# Side-chain choices in a minibinder for the copper chaperone CopZ

The site on the copper chaperone CopZ poses a mixed chemical problem: two cysteines, a histidine and a tyrosine lie among exposed backbone groups and several glutamates. A binder has to accommodate nonpolar, polar and charged surface within a small area. The 94-residue minibinder described here faces the site with its second and third helices.

Target sequence: MTAETDTPQTTDSCCSPAGSCHGGAADVRIEPTAQTTAVYEVKGMTCGHCEGAVSSEIAEIAGVTSVEAVAATGQVTVTSEAPLTEEAVRAAVDEAGYELVGRTA

Starting binder: SMFVRYARRFVRRHERALRRLYRRVENDPEARKLRGILIEALRVVRMLKEALRAAARGRLSRAERMRIERRLRKLLSRLKAIIIDIEYEDRQLN

Predicted complex (target, then binder):
Amino acid sequence: MTAETDTPQTTDSCCSPAGSCHGGAADVRIEPTAQTTAVYEVKGMTCGHCEGAVSSEIAEIAGVTSVEAVAATGQVTVTSEAPLTEEAVRAAVDEAGYELVGRTA
Amino acid sequence: SMFVRYARRFVRRHERALRRLYRRVENDPEARKLRGILIEALRVVRMLKEALRAAARGRLSRAERMRIERRLRKLLSRLKAIIIDIEYEDRQLN
């Protein structure tokens, strides 16, 4: 009479395939690619055409997802899938006709 | 090449006009925006002249020539867009 086997409950989590896990209880979001944001100082930008030229050249670097160049401050904010080398950024800025001073953030 | 010759003539003609305009407005406080655009135009002219000089060198490989011509096309397109904006801004001052 002592042959009762206590079966442990449960490999079940709240995330049953039958859809009983929703929204706020389980995080099923696709993890985004890790992204890095860096801010550079670029010398010599004097107008909106400068911003477009710098942005376009930096956007051609593999892995870049966004670029915002602001001529008034000389700051260029770059978001990418992985950290960019300063060499690659400098080459792009030089190609556009400007000078990379360095990274500020 | 026919494109290189065209680009050289375009740059020569427009550099003269751009420099004349810059001198006319370089000390005009009402022309600050136009001056900024002119500085950019003259920068692109300098870059075009450098690329044209590179195109004139002997012994370029086919790949080097294609790269230089692509750069010339990008810069010339950029200069043309800037010139359109310069003409608009100059009209606003007069």

All structures and binding changes are computed, and none is measured at the bench. Each trial mutates the reference, meaning the best binder so far, and is compared with it.

## Contacts around the target's Tyr98

Trial 1 mutates Arg46 to Thr in helix 2 and Arg78 to Phe in helix 3, and scoring suggests far poorer binding. In the starting binder, Arg46 has no steady target contact, whereas Arg78 lies against the target's Ala53 and hydrogen-bonds to its Tyr98 and Ala96 backbone. The variant cannot be placed reliably. Phenylalanine's inability to make those bonds is a likely cause, though neither mutation is tested alone.

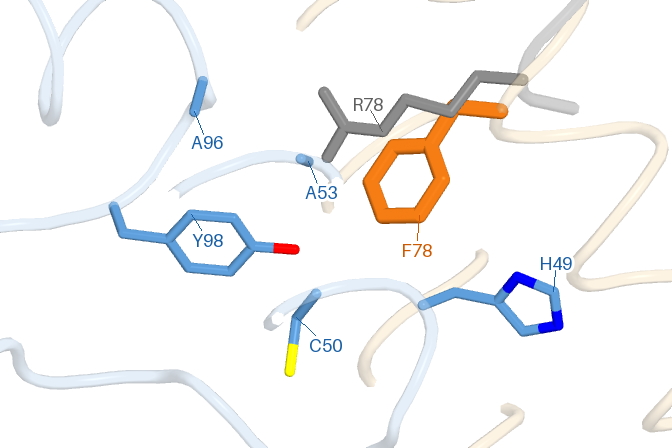
Arg78 to Phe, with the old side chain gray, the new one orange, and target residues His49, Cys50, Ala53, Ala96 and Tyr98 blue. These views use one predicted model apiece and draw its polar contacts as dashes; some don't hold up in repeat predictions, and the text doesn't count them.

With Glu40 to Phe in helix 2 and Glu64 to Gln in helix 3, the modelled complex of trial 2 seems more loosely bound. Glu40 rests against the target's Cys47 and Cys50 and hydrogen-bonds to its Tyr98, while Glu64 makes no lasting contact. The variant has no dependable binding geometry, so the loss cannot be assigned to either mutation.

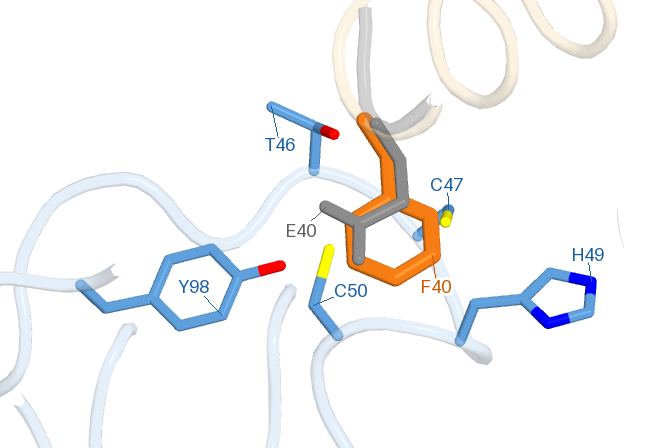
Glu40 to Phe, overlaid on the reference pose, near target Cys47, Cys50 and Tyr98.

## Helix 3 and the target's His49 and Glu95

Predicted affinity improves in trial 3, after Arg70 to Lys and Ile82 to Ala. Neither residue at binder position 70 holds a steady contact. Ile82 packs against the target's His49, which alanine only grazes. A smaller side chain may let the helix settle more comfortably beside the histidine, but the two effects are not separated. Both mutations enter the reference.

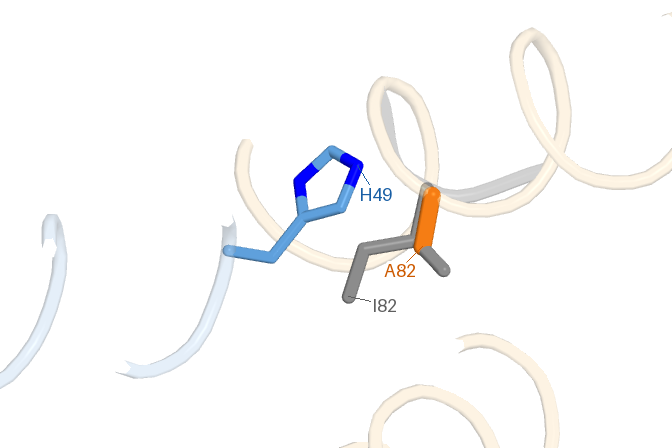
Ile82 to Ala beside target His49.

Scoring Ala81 to Phe with Ala82 to Leu, in trial 4, suggests poorer binding. Phe81 merely brushes the target's His49, as alanine does, while Leu82 restores packing against it. Closer contact with the histidine is therefore not automatically useful. Together with trial 3, this hints that small residues suit this stretch of helix 3, and both alanines stay.

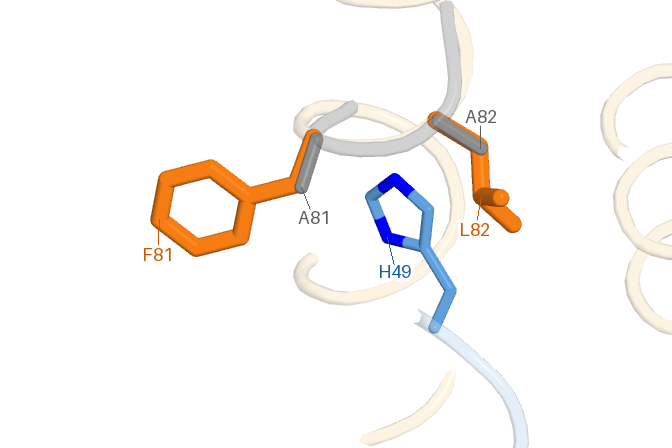
Ala81 to Phe and Ala82 to Leu beside target His49.

With Lys70 to Arg and Arg71 to Lys, the modelled complex of trial 5 seems more tightly bound. Position 70, arginine again, still lacks a steady partner. Lys71 keeps the salt bridge that Arg71 makes with the target's Glu95 but gives up the hydrogen bond to that residue's backbone. On helix 2, the binder's Ile39 now meets the target's Thr46, so a small shift in seating may contribute. Both mutations carry forward.

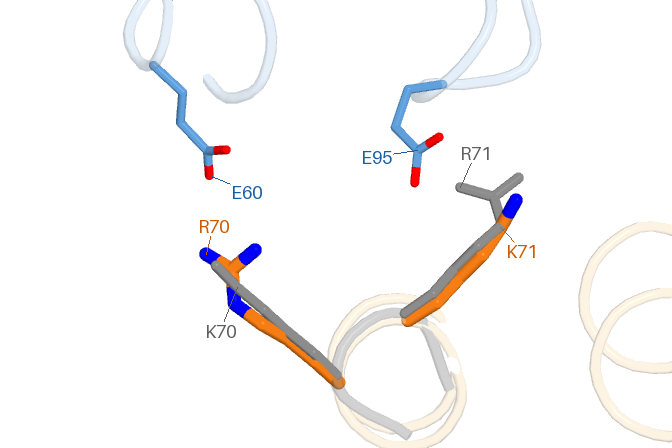
Lys70 to Arg and Arg71 to Lys, with target Glu60 and Glu95.

## Contacts at the target's Thr46 and Glu95

Trial 6 mutates Ile39 to Lys, and predicted affinity falls. Lysine still lies against the target's Thr46, and the binder's Arg78 gains a hydrogen bond to the target's Tyr98, so the contacts do not explain the drop. One possibility is that a branched hydrocarbon covers threonine better than a flexible chain whose charge needs water.

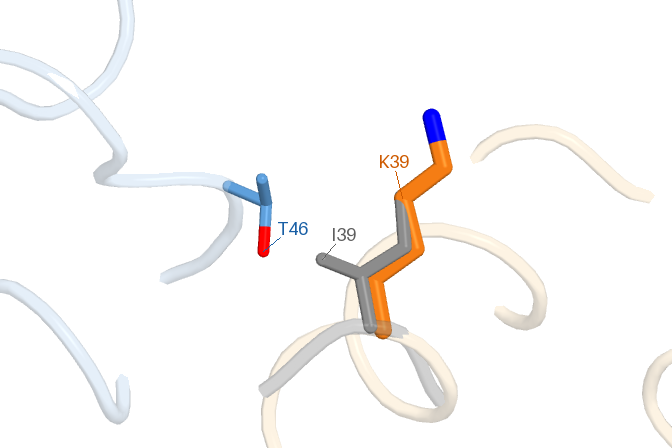
Ile39 to Lys next to target Thr46.

Trial 7 pairs Glu40 to Thr with Lys71 to Tyr, and scoring suggests much poorer binding. In the reference, Glu40 touches the target's Cys47, Cys50 and Tyr98, and Lys71 pairs with its Glu95. No trustworthy arrangement emerges for the variant, and either change could be responsible.

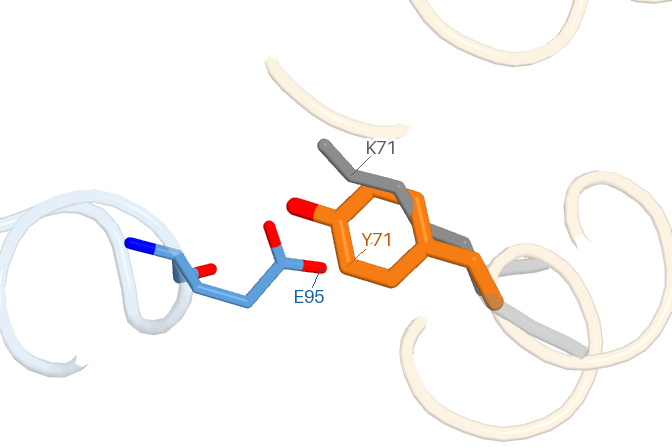
Lys71 to Tyr, overlaid on the reference pose, near target Glu95.

With Lys71 to Tyr alone, in trial 8, the modelled complex again seems far more loosely bound. Tyrosine leans on the target's Glu95 and hydrogen-bonds to its backbone, but the salt bridge is gone. Arginine and lysine both provide that bridge, which suggests that positive charge matters more here than packing or a backbone bond. This mutation could by itself account for the result of trial 7.

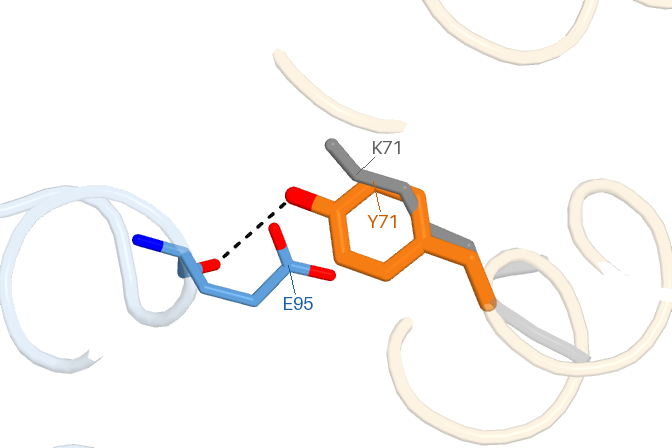
Lys71 to Tyr beside target Glu95.

## Helix 2 and the target's loops

Predicted affinity drops steeply in trial 9, after Arg43 to Lys in helix 2 and Asp85 to Leu in helix 3. Arg43 hydrogen-bonds to the backbone of the target's Gly44 and lies against its Tyr98. Lysine keeps the tyrosine contact but bonds to the target's Gly97 backbone instead. Leu85 replaces a hydrogen bond to the target's His49 with nonpolar contact. The binder's Gly36 and Ile39 also lose hold of the target's Thr46, so the pair appears to disturb more than its immediate surroundings.

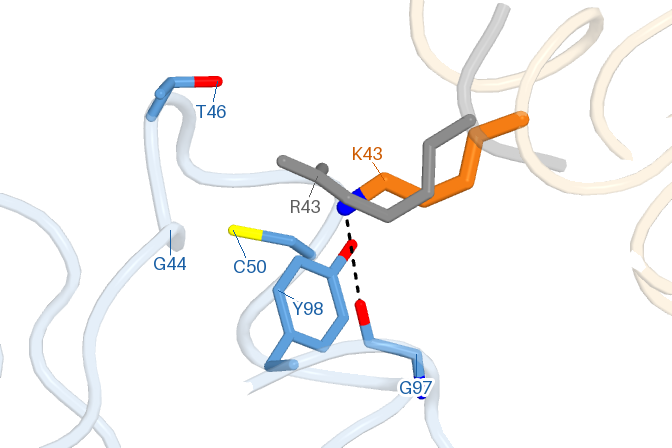
Arg43 to Lys among target Gly44, Thr46, Gly97 and Tyr98.

Scoring Arg43 to Ile with Met47 to Asp, in trial 10, suggests far poorer binding. Met47, a helical turn from Arg43, covers the target's Ala96 and Gly97 in the reference, but the variant's placement is uncertain. Isoleucine has no side-chain donor for the loop backbone, and aspartate brings negative charge toward an acidic target. Either could be costly.

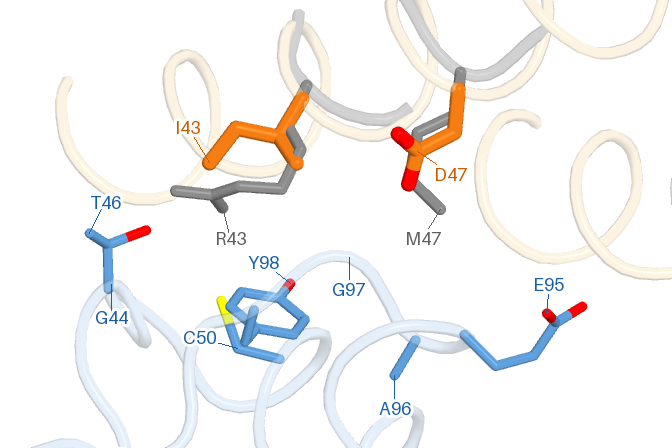
Arg43 to Ile and Met47 to Asp, overlaid on the reference pose, near target Gly44, Ala96, Gly97 and Tyr98.

With Arg43 to Met and Lys71 to Asn, the complex of trial 11 is predicted to be much more loosely bound, and its geometry is unresolved. Methionine resembles arginine's nonpolar stem but cannot replace its bond to the target's Gly44. Neutral asparagine cannot form a salt bridge with the target's Glu95. Both losses may contribute.

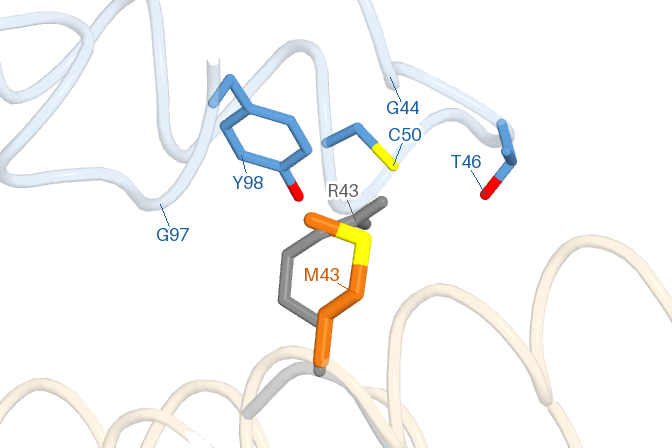
Arg43 to Met, overlaid on the reference pose, near target Gly44, Gly97 and Tyr98.

Trial 12 mutates only Arg43 to Glu, and predicted affinity is greatly reduced. No convincing docked arrangement remains. Arginine's guanidinium group can donate hydrogen bonds to backbone carbonyls such as that of the target's Gly44, whereas a carboxylate would tend to repel them. This isolates position 43 as important, although reversing a charge is a harsher test than removing it. The reference is still the design from trial 5.

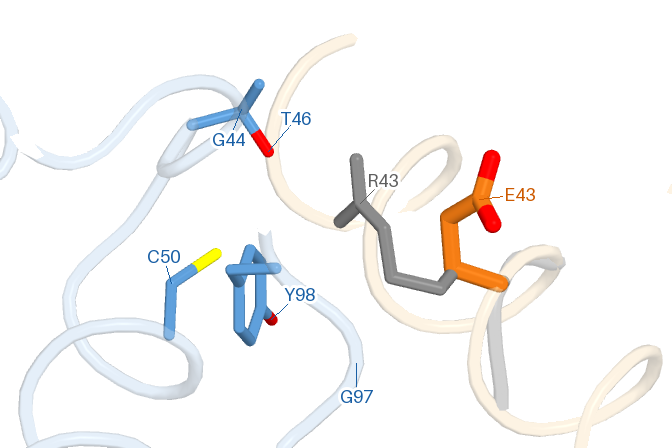
Arg43 to Glu, overlaid on the reference pose, near target Gly44, Gly97 and Tyr98.

## The target's cysteine pair

Scoring Phe3 to Ile with Glu40 to Asn, in trial 13, suggests better binding. Position 3, in helix 1, has no steady target contact before or after. Asn40 keeps glutamate's packing against the target's Cys47 and Cys50 and its hydrogen bond to the target's Tyr98, so the contacts offer no clear explanation. A neutral amide may be cheaper to bury than a carboxylate, or Ile3 may act through the binder's fold. Both mutations join the reference.

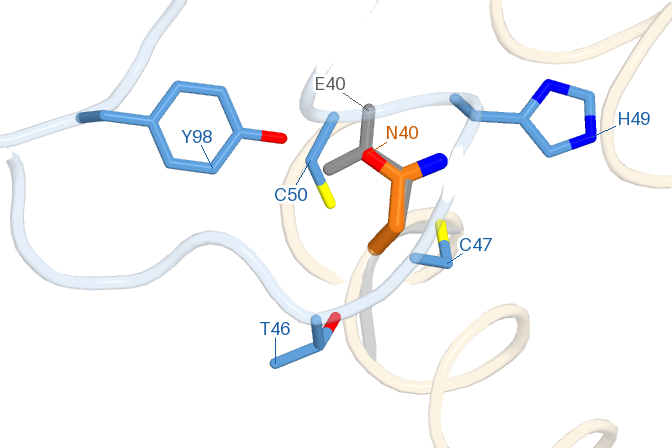
Glu40 to Asn beside target Cys47, Cys50 and Tyr98.

With Asn40 to Phe, the modelled complex of trial 14 seems more tightly bound, and this variant becomes the reference. The ring gives up the hydrogen bond to the target's Tyr98 but covers its His49 as well as both cysteines. The binder's Ile37 gains contact with that histidine, and Arg43 now hydrogen-bonds to the tyrosine. The binder's Arg78 trades its bond to the target's Ala96 backbone for a salt bridge with the target's Glu57.

Nonpolar cover appears to suit this patch. Phe40 also occurs in the poorer variant of trial 2, but there it comes with Gln64 and without Ile3, Lys71 or Ala82, so the rest of the sequence probably accounts for the difference.

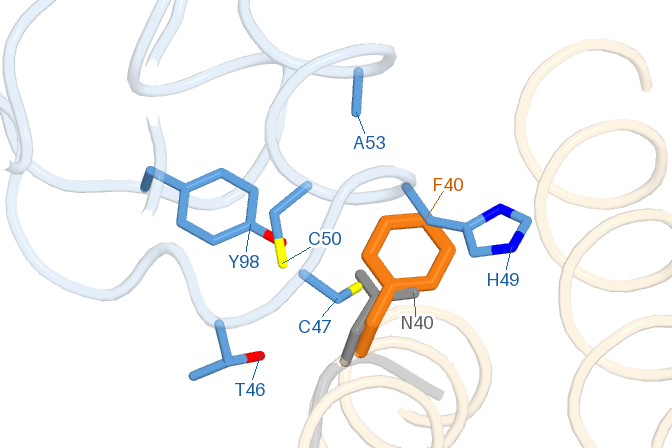
Asn40 to Phe beside target Cys47, His49, Cys50 and Tyr98.

Predicted affinity falls sharply in trial 15, after Phe40 to Thr and Arg43 to Thr. In the reference, Phe40 covers the target's cysteines and His49, while Arg43 bonds to its Tyr98 and the backbones of its Gly44 and Gly97. The variant has no reliable placement. Threonine is probably too short for either role, and its branching is unfavorable in a helix, but the share of each mutation is unknown.

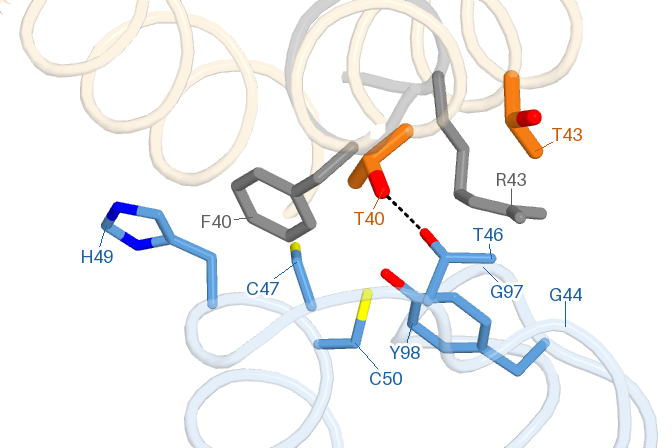
Phe40 to Thr and Arg43 to Thr, overlaid on the reference pose, near target Gly44, Cys47, His49, Cys50, Gly97 and Tyr98.

Scoring Phe40 to Trp, in trial 16, suggests poorer binding. The larger ring keeps phenylalanine's partners and also reaches the target's Ala53 and Tyr98. Elsewhere in the binder, however, Ile37 leaves the target's Cys47, Arg43 loses its bond to the target's Gly44, and Arg70 loses a salt bridge that it makes in the reference with the target's Glu60. The extra bulk may push these residues out of register.

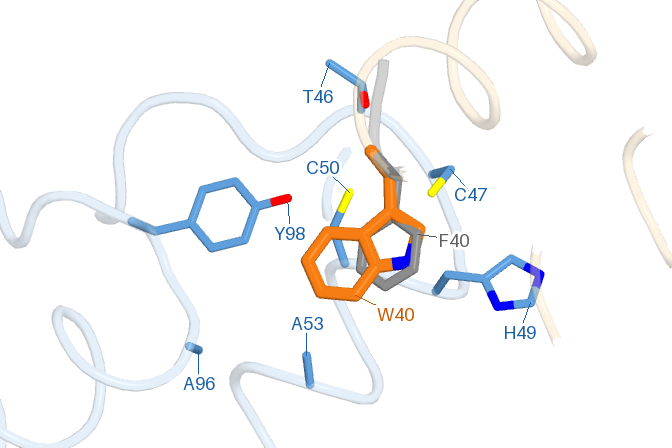
Phe40 to Trp among target Cys47, His49, Cys50, Ala53 and Tyr98.

## The whole interface

The best design is that of trial 14, which has a confidently modelled interface and is predicted to bind far better than the start. Its net changes are Phe3 to Ile, Glu40 to Phe, Arg71 to Lys and Ile82 to Ala.

Final binder: SMIVRYARRFVRRHERALRRLYRRVENDPEARKLRGILIFALRVVRMLKEALRAAARGRLSRAERMRIERKLRKLLSRLKAAIIDIEYEDRQLN

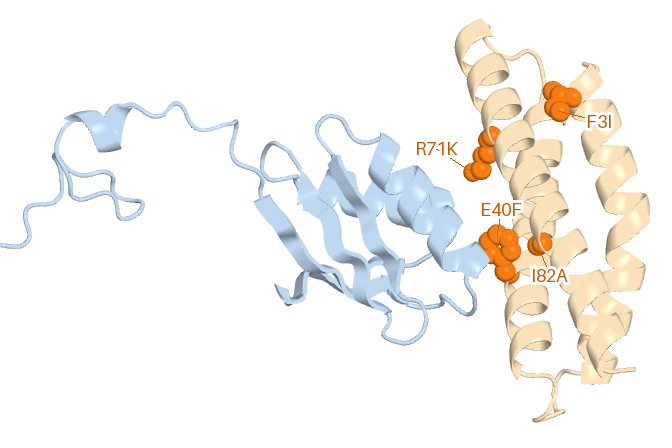
The final complex, with the target pale blue, the binder pale orange and side chains that differ from the start as orange spheres.

On binder helix 2, the predictions favor phenylalanine at position 40, over the target's cysteines and His49, and arginine at 43, bonding to its loop backbones and Tyr98. Ile37, Ile39 and Met47 supply nonpolar contact around them, and the Gly36 backbone bonds to the target's Thr46.

On helix 3, they favor positive charge facing the target's glutamates. The evidence is clearest for Lys71, while Arg70, Lys74 and Arg78 also form modelled salt bridges. Beside the target's His49, alanines at 81 and 82 and a hydrogen-bonding Asp85 are preferred, though only paired mutations support this.

The single mutations predicted to weaken binding, and so the clearest choices to avoid, are lysine at 39, tryptophan at 40, glutamate at 43 and tyrosine at 71. Every variant that replaces Arg43 ranks far lower, including the double mutant that keeps its charge with lysine.